Target, a bacterial clan AA aspartic protease: MANKKANINLALDTGATATVISAKRLERLGYDLKNPEDEIYITTGSGLVFVPKVKIEKLTALGNTKENFLVVAHDLPPTVSVDGVLGLDFMRGHVLTVDFIQGFIELQ

Starting antibody Fv, numbered sequentially along each chain: VH: EVKLEESGGGLVQAGGSMKLSCVASGFDVKSYSINWVRQSPEKGLEWVAEIFPKGFPPATHYAESVKGRFSISRDDSRSTVYLQMNNLRAEDTGIYYCTRRSFKKPPRRDYWGQGTSVTVSS VL: DIVLTQSPASLAVSPGQRATISCRPSESLGGVNSYMINWFQQKPGQPPKLLIYAADNRGSGVPARFTGSGSGTDFSLNIHPMEEDDIAMYFCQQRYLLPPTFGGGTKLEIK

Here is the predicted structure of the unmutated complex.
């Protein structure tokens, strides 16, 4: 396994069942999208698409780390400024707090 | 060894019904998606339906041309996938294959049955 | 639906020479999404057999003379050197956007 780390920008999306990361970003990190761990259909603006899932060694977000975590690899539109979506699969088993008055997000 | 065997085809009148079977051996059918693909000289290869393993909603998907008329199901205890075809039309004529792709481990190949012939007469 | 246009519709190639078959999707399969492009071989009286998956990876047991390439809206299958055993129909498939679709096929013969 490559020993690579990267900071990526993920939009928090409580409406997304699965965490999605840019396929290009995953490929640059050395993940093999041609021989994925699994594949699923996901809903997009273009309809249902069939996409690979790959196992991430570690994913750290909002102070929490998941090991051996399955993410969907999908290309994002070129106009999108984020690298993916942090979905419910990352948040399961935690309390999500979104404070619009104090301006913070917390996952405990 | 992995094998898929289709049966249940034949001649049927337009408006009629037919049920195809796909018997799987050499693998644990409950862990895999199974697809029906049909082939005719006029339309070539055409995907018809897919059934996912239990626990993967939505479990079934259909081509628009067959939605509402065809129903795919599975009986994992018999290692069998079925395609129920209702209100058949002439354009449903073709050879029907069941298929499984292997995307998790070597060997990386699709497995196809020999096909069963369906002829819809008017 | 994504339409896959194959060309030529038929091709005759002398043994030992190169056969090239083209597959052009009606919409770009941008970036790594082209990994959902496959090539199949179908010999007379037999079901289709996977040759190439993810645009350029050979399936299990497929000889090295079969190679795939391409991206976006332009994919190809190359057979070199051509052998008599390669007489068959060939078709591409996309399984990225529902519904999965196939190309119209290319009949490959010995010249």
């Amino acid at each position: 396994m490559a020993n690579k780390k990267a900071n990526i920008n993920l939009a928090l999306d409580t409406g997304a069942t699965a965490t999605v990361i840019s396929a290009k970003r995953l490929e640059r990190l050395g993940y093999d999208l041609k021989n994925p761990e699994d594949e699923i259909y996901i809903t997009t603006g273009s309809g249902l698409v069939f996409v690979p899932k790959v196992k991430i060694e570690k994913l750290t977000a909002l102070g929490n780390t998941k090991e051996n975590f399955l993410v969907v690899a999908h290309d994002l539109p070129p106009t999108v400024s984020v690298d993916g979506v942090l979905g419910l699969d990352f948040m399961r088993g935690h309390v999500l707090t979104v404070d619009f008055i104090q301006g913070f997000i917390e996952l405990q | 060894e992995v094998k898929l065997e289709e049966s249940g085809g034949g001649l049927v009148q337009a408006g009629g019904s037919m049920k195809l079977s796909c018997v799987a051996s050499g693998f644990d059918v409950k862990s895999y998606s199974i697809n029906w693909v049909r082939q005719s000289p006029e339309k070539g290869l055409e995907w018809v339906a897919e059934i996912f393993p239990k626990g993967f909603p939505p479990a079934t998907h259909y081509a628009e041309s067959v939605k509402g008329r065809f129903s795919i199901s599975r009986d994992d205890s018999r290692s069998t996938v079925y395609l129920q075809m209702n209100n058949l039309r002439a354009e449903d004529t073709g050879i029907y294959y069941c298929t499984r792709r292997s995307f998790k481990k070597p060997p990386r190949r699709d497995y196809w049955g020999q096909g069963t012939s369906v002829t819809v007469s008017s | 639906d994504i339409v896959l246009t194959q060309s030529p519709a038929s091709l005759a190639v002398s043994p030992g020479q190169r056969a090239t078959i083209s597959c052009r999707p009606s919409e770009s399969l941008g970036g790594v999404n082209s990994y959902m492009i496959n090539w199949f071989q179908q010999k007379p009286g037999q079901p289709p057999k996977l040759l190439i998956y993810a645009a350029d990876n050979r399936g299990s047991g497929v000889p090295a003379r079969f190679t795939g390439s391409g991206s976006g809206t332009d994919f190809s299958l190359n057979i070199h050197p051509m052998e008599e055993d390669d007489i068959a129909m060939y078709f591409c498939q996309q399984r990225y956007l529902l519904p999965p679709t196939f190309g119209g096929g290319t009949k490959l013969e010995i010249k």

All structures and binding outcomes here were computed, not measured.

## Step 1: light-chain 98

Methionine in place of light-chain Leu98 ranked level with the starting design, which stayed the template for further edits. Both residues lay against target Tyr41 and Leu48 and formed a backbone hydrogen bond with the latter, so the two similarly sized hydrophobic side chains appeared interchangeable.

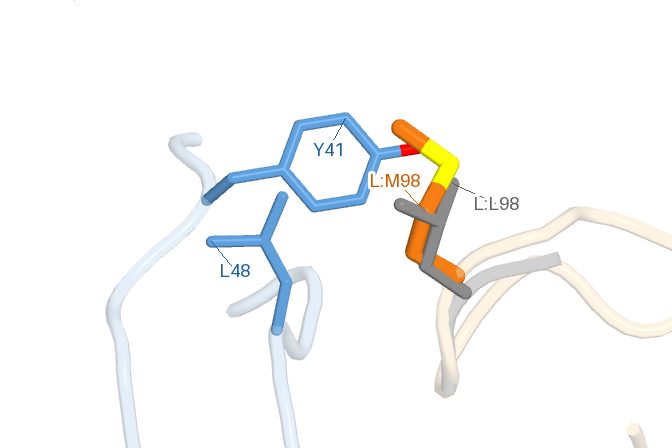
Methionine (orange) in place of light-chain Leu98 (gray), with target Tyr41 and Leu48 (blue). Dashes in these pictures mark polar contacts in a single prediction; only those that persist from model to model count as bonds in the text.

## Step 2: heavy-chain 56, light-chain 36

Histidine in place of heavy-chain Phe56, with tyrosine in place of light-chain Met36, gave a predicted gain, and both entered the template. The tyrosine kept methionine's packing against target Phe50, Val51 and Pro52 and added packing and a hydrogen bond with Glu39. The histidine, like the phenylalanine, only grazed the target. Elsewhere, heavy-chain Pro106 met target Asn35, and heavy-chain Arg108 gained a salt bridge to target Glu39 and a hydrogen bond to the Lys34 backbone. The contacts pointed toward the tyrosine, but this step did not separate the edits.

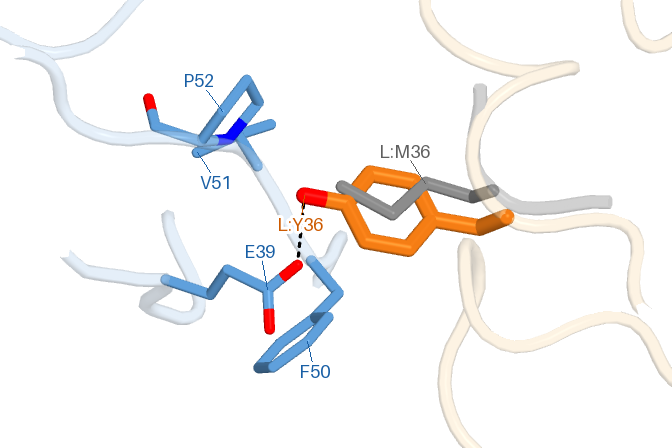
Tyrosine in place of light-chain Met36, with target Glu39, Phe50, Val51 and Pro52.

## Step 3: light-chain 97

Valine in place of light-chain Leu97 left computed binding essentially unchanged and was not kept. The shorter CDR-L3 side chain gave up packing against target Ser46 and Gly47 and only brushed Leu48 and Val49, suggesting that the lost contacts contributed little.

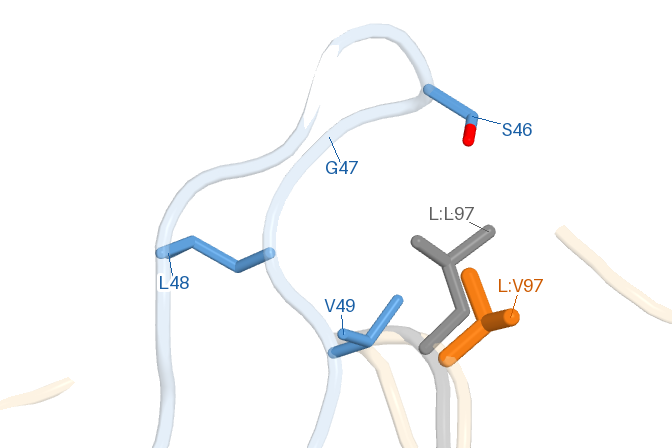
Valine in place of light-chain Leu97, with target Ser46, Gly47, Leu48 and Val49.

## Step 4: light-chain 36

Isoleucine in place of light-chain Tyr36 scored below the template. This CDR-L1 position lost its hold on target Glu39, Phe50, Val51 and Pro52, and the contacts that heavy-chain Pro106 and Arg108 had gained in step 2 disappeared, the arginine returning to target Asn35. The short, branched side chain probably could not span the patch that tyrosine covered.

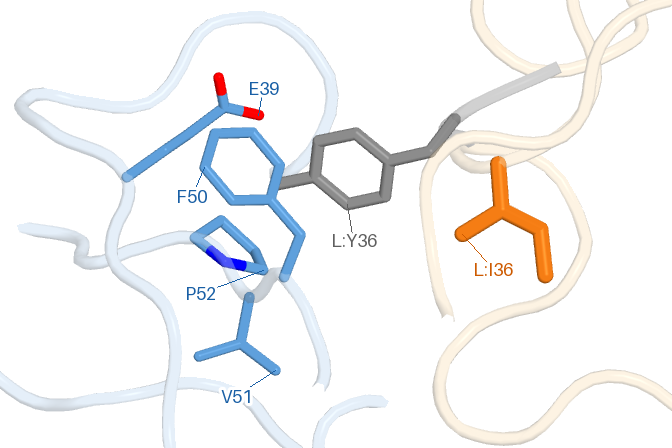
Isoleucine in place of light-chain Tyr36, with target Glu39, Phe50, Val51 and Pro52.

## Step 5: light-chain 32

Threonine in place of light-chain Val32 made no clear difference to the ranking, so valine stayed. Valine had skimmed target Ala23, Leu33 and Asp75, and threonine skimmed Lys24 and Asp75. With contact so light, the added polarity apparently mattered little.

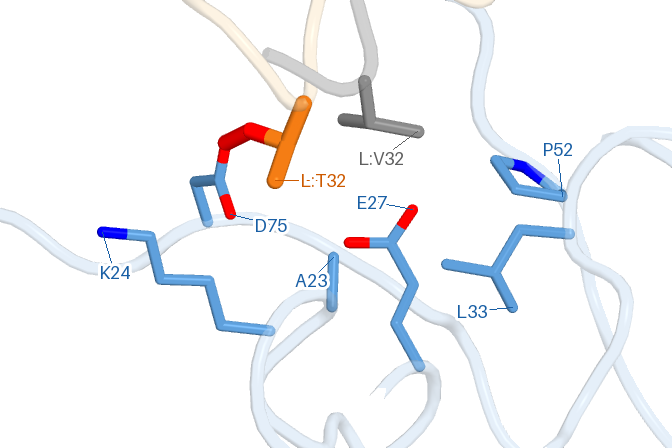
Threonine in place of light-chain Val32, with target Ala23, Lys24, Leu33 and Asp75.

## Step 6: light-chain 36 and 98

Tryptophan in place of light-chain Tyr36 and phenylalanine in place of light-chain Leu98 scored on a par with the template and were set aside. Of tyrosine's contacts, tryptophan retained only target Pro52, while phenylalanine reproduced all of leucine's. Heavy-chain Lys104 gained target Glu37, and light-chain Leu97 lost target Gly47. The hydrogen bond to target Glu39 thus seemed dispensable here, although the other changes may have offset its loss.

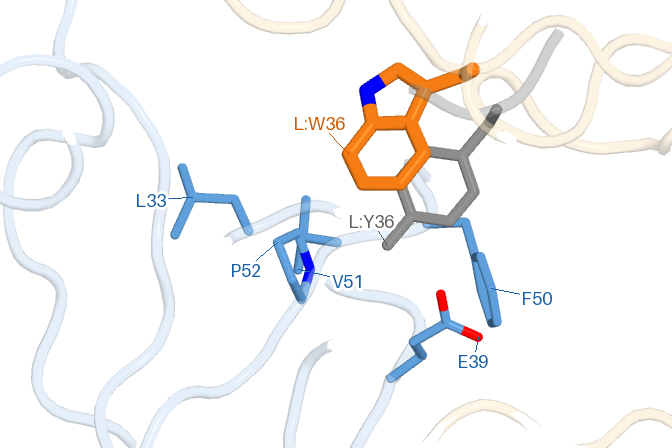
Tryptophan in place of light-chain Tyr36, with target Glu39, Phe50, Val51 and Pro52.

## Step 7: light-chain 32

With tryptophan in place of light-chain Val32, computed binding held steady, and the template stood. Glancing contacts gave way to packing against target Ala23, Leu33, Pro52 and Asp75, plus a backbone hydrogen bond to that aspartate. The contacts did not explain why this fuller fit brought no gain.

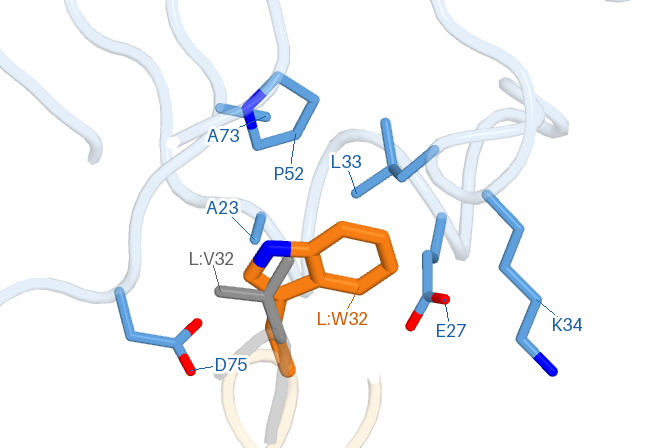
Tryptophan in place of light-chain Val32, with target Ala23, Leu33, Pro52 and Asp75.

## Step 8: heavy-chain 101 and 108

Proline in place of heavy-chain Arg101 and glutamate in place of heavy-chain Arg108 ranked alongside the template and were not adopted. Both CDR-H3 arginines had formed salt bridges with target Glu39, and the second had also bonded to the target's Lys34 backbone. Neither replacement held a lasting contact. The salt bridges may have been worth little, as often happens when water competes for charged groups.

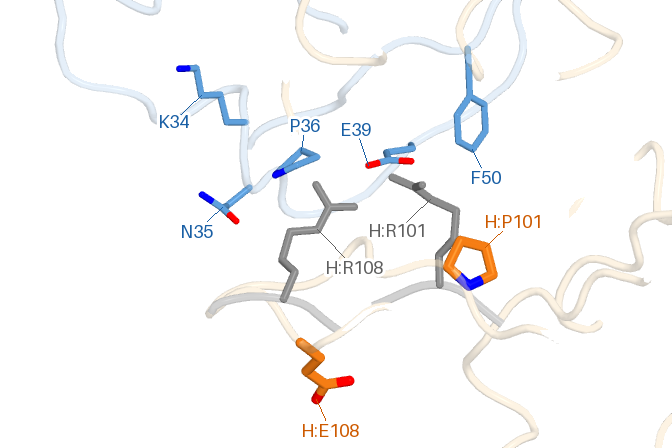
Proline and glutamate in place of heavy-chain Arg101 and Arg108, respectively, with target Lys34, Asn35, Glu39 and Phe50.

## Step 9: heavy-chain 103, light-chain 35

Serine in place of both heavy-chain Phe103 and light-chain Tyr35 brought a predicted loss. The phenylalanine had covered target Glu37, Asp38 and Glu39, while the tyrosine had rested on target Leu33 and Lys34 and hydrogen-bonded to Glu27. Only a faint touch between the light-chain serine and target Lys34 remained, and heavy-chain Pro106 and Arg108 shifted as in step 4. Serine was probably too small at one or both sites.

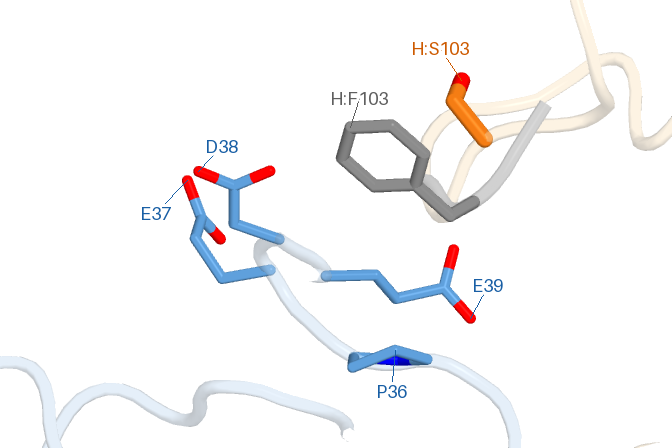
Serine in place of heavy-chain Phe103, with target Pro36, Glu37, Asp38 and Glu39.

## Step 10: heavy-chain 106, light-chain 35

With aspartate in place of heavy-chain Pro106 and serine in place of light-chain Tyr35, computed binding went down. Aspartate lost proline's contact with target Asn35, and serine lost tyrosine's with target Glu27, Leu33 and Lys34. This serine also featured in the previous loss, making it a plausible cause, though it was never tested alone.

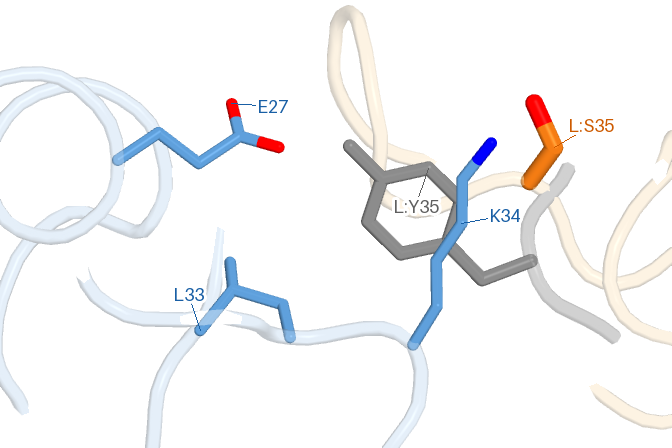
Serine in place of light-chain Tyr35, with target Glu27, Leu33 and Lys34.

## Step 11: heavy-chain 103, light-chain 35

Isoleucine in place of heavy-chain Phe103, with valine in place of light-chain Tyr35, scored even with the template and did not replace it. Isoleucine lost target Glu37 but still covered Asp38 and Glu39. Valine lost the hydrogen bond to target Glu27 but held Leu33 and Lys34. Set against the serines of step 9, this suggested that hydrophobic packing mattered more than aromatic rings at these sites.

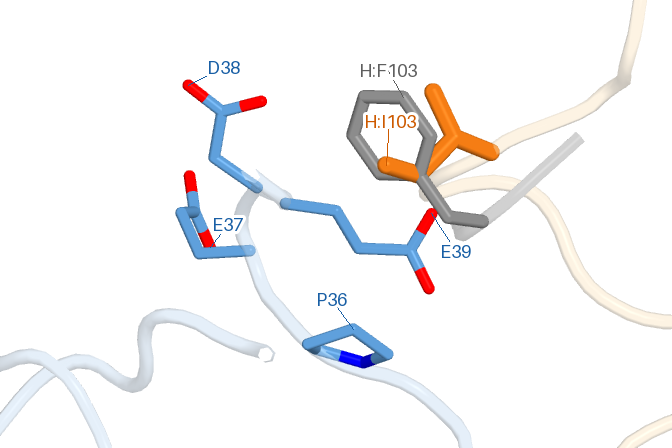
Isoleucine in place of heavy-chain Phe103, with target Pro36, Glu37, Asp38 and Glu39.

## Step 12: light-chain 54

Glutamate in place of light-chain Ala54, in CDR-L2, ranked worse. Like alanine, it touched target Lys34, but it formed no salt bridge and brought its negative charge near target Glu39. Light-chain Tyr36 also lost contact with target Pro52. Repulsion, perhaps with crowding, was the likely cost.

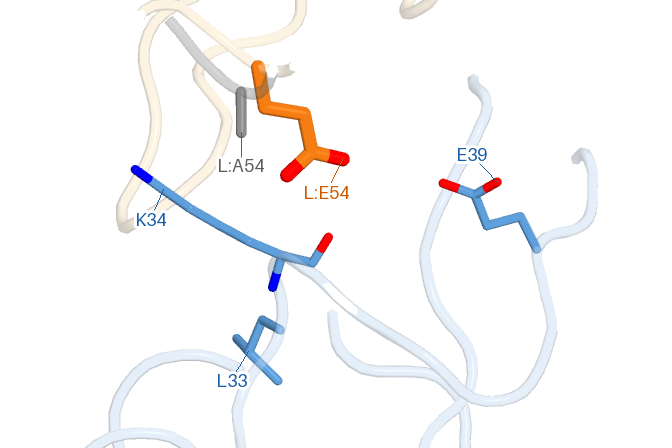
Glutamate in place of light-chain Ala54, with target Leu33, Lys34 and Glu39.

## Step 13: heavy-chain 52, light-chain 96

Tyrosine in place of heavy-chain Phe52 and isoleucine in place of light-chain Tyr96 scored below the template. The heavy-chain ring still met target Tyr41. Isoleucine preserved the backbone hydrogen bond with target Phe50 but lost the packing against Val49. That loss offered an explanation, although a penalty from the new heavy-chain hydroxyl could not be excluded.

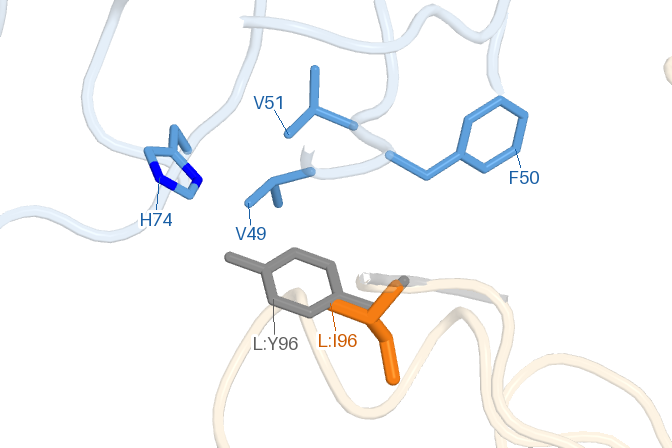
Isoleucine in place of light-chain Tyr96, with target Val49, Phe50, Val51 and His74.

## Step 14: light-chain 57

Arginine in place of light-chain Asn57 ranked better and joined the template. Asparagine had hydrogen-bonded to target Lys34; the longer arginine lay along that lysine and formed a salt bridge with target Asp32. These new CDR-L2 contacts apparently outweighed both the lysine's nearby positive charge and the loss of packing between heavy-chain Phe103 and target Glu39.

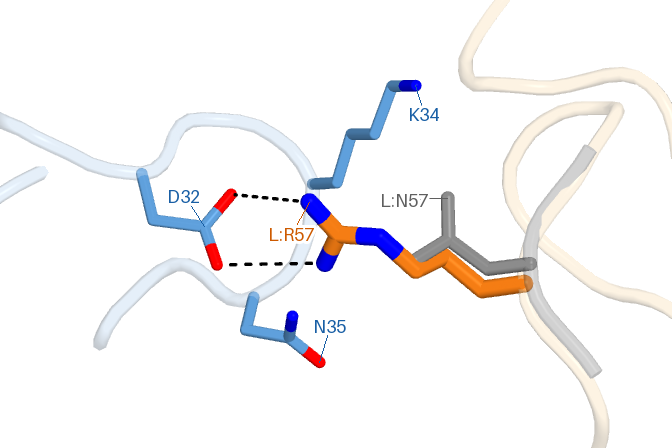
Arginine in place of light-chain Asn57, with target Asp32, Lys34 and Asn35.

## Step 15: light-chain 33

With alanine in place of light-chain Asn33, computed binding went up, and the edit was carried forward. Asparagine had only grazed target His74, and alanine made no persistent contact. Neighbouring light-chain Val32 traded target Ala23 for His74. The smaller residue may have let CDR-L1 settle differently, but its own contacts did not explain the gain.

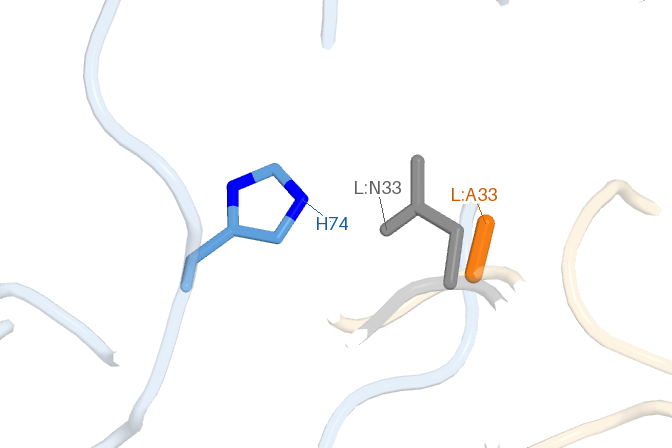
Alanine in place of light-chain Asn33, with target His74.

## Step 16: light-chain 35

Leucine in place of light-chain Tyr35 produced no clear predicted gain or loss, and tyrosine stayed. Leucine kept the packing against target Leu33 and Lys34 but lost Glu27. Heavy-chain Lys104 and light-chain Val32 lost packing with target Glu37 and Pro52, respectively, and light-chain Tyr53 lost its hydrogen bond to target Asn35. As with valine, a hydrophobic side chain seemed sufficient.

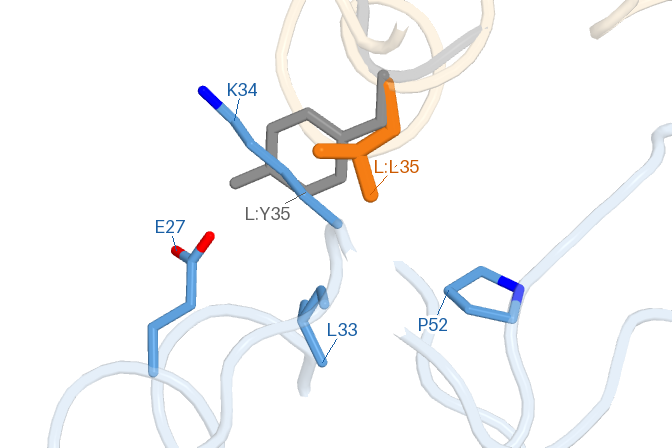
Leucine in place of light-chain Tyr35, with target Glu27, Leu33, Lys34 and Pro52.

## Final design

The best design came from step 15 and ranked far better than the start, with a confidently predicted interface. Its new residues were heavy-chain His56 and light-chain Ala33, Tyr36 and Arg57.

Final sequence: VH: EVKLEESGGGLVQAGGSMKLSCVASGFDVKSYSINWVRQSPEKGLEWVAEIFPKGHPPATHYAESVKGRFSISRDDSRSTVYLQMNNLRAEDTGIYYCTRRSFKKPPRRDYWGQGTSVTVSS VL: DIVLTQSPASLAVSPGQRATISCRPSESLGGVASYYINWFQQKPGQPPKLLIYAADRRGSGVPARFTGSGSGTDFSLNIHPMEEDDIAMYFCQQRYLLPPTFGGGTKLEIK

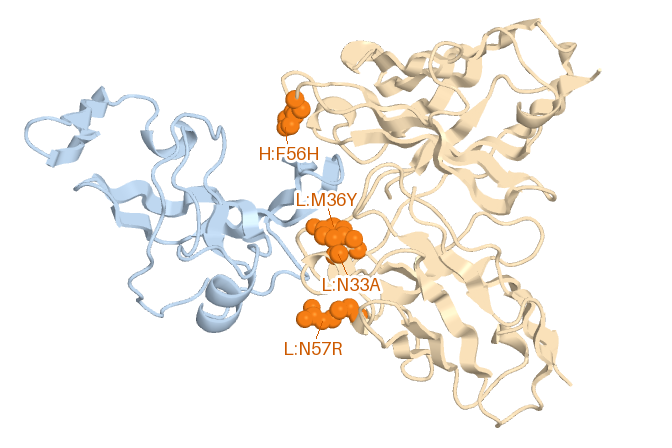
The final complex, with the target pale blue, the binder pale orange and side chains that differ from the start as orange spheres.

## What the predictions favored

The light chain carried much of the modelled interface. There, the predictions favored tyrosine at 36 across target Glu39 and Phe50 to Pro52, arginine at 57 reaching target Asp32, and alanine at 33. Light-chain 35 accepted tyrosine, leucine or valine against target Leu33 and Lys34. Light-chain 96 and 98 formed backbone hydrogen bonds with target Phe50 and Leu48, with tyrosine retained at the first and several sizeable hydrophobic residues tolerated at the second.

On the heavy chain, position 103 accepted phenylalanine or isoleucine over target Asp38 and Glu39. Heavy-chain Glu50, Phe52 and His61 contacted target Tyr41, while light-chain Tyr53 and Asp56 engaged target Asn35 and Lys34, though none of these was tested alone.

The predictions disfavored isoleucine at light-chain 36 and glutamate at light-chain 54, close to target Glu39. Paired edits also cautioned, less certainly, against serine at light-chain 35 or heavy-chain 103 and isoleucine at light-chain 96.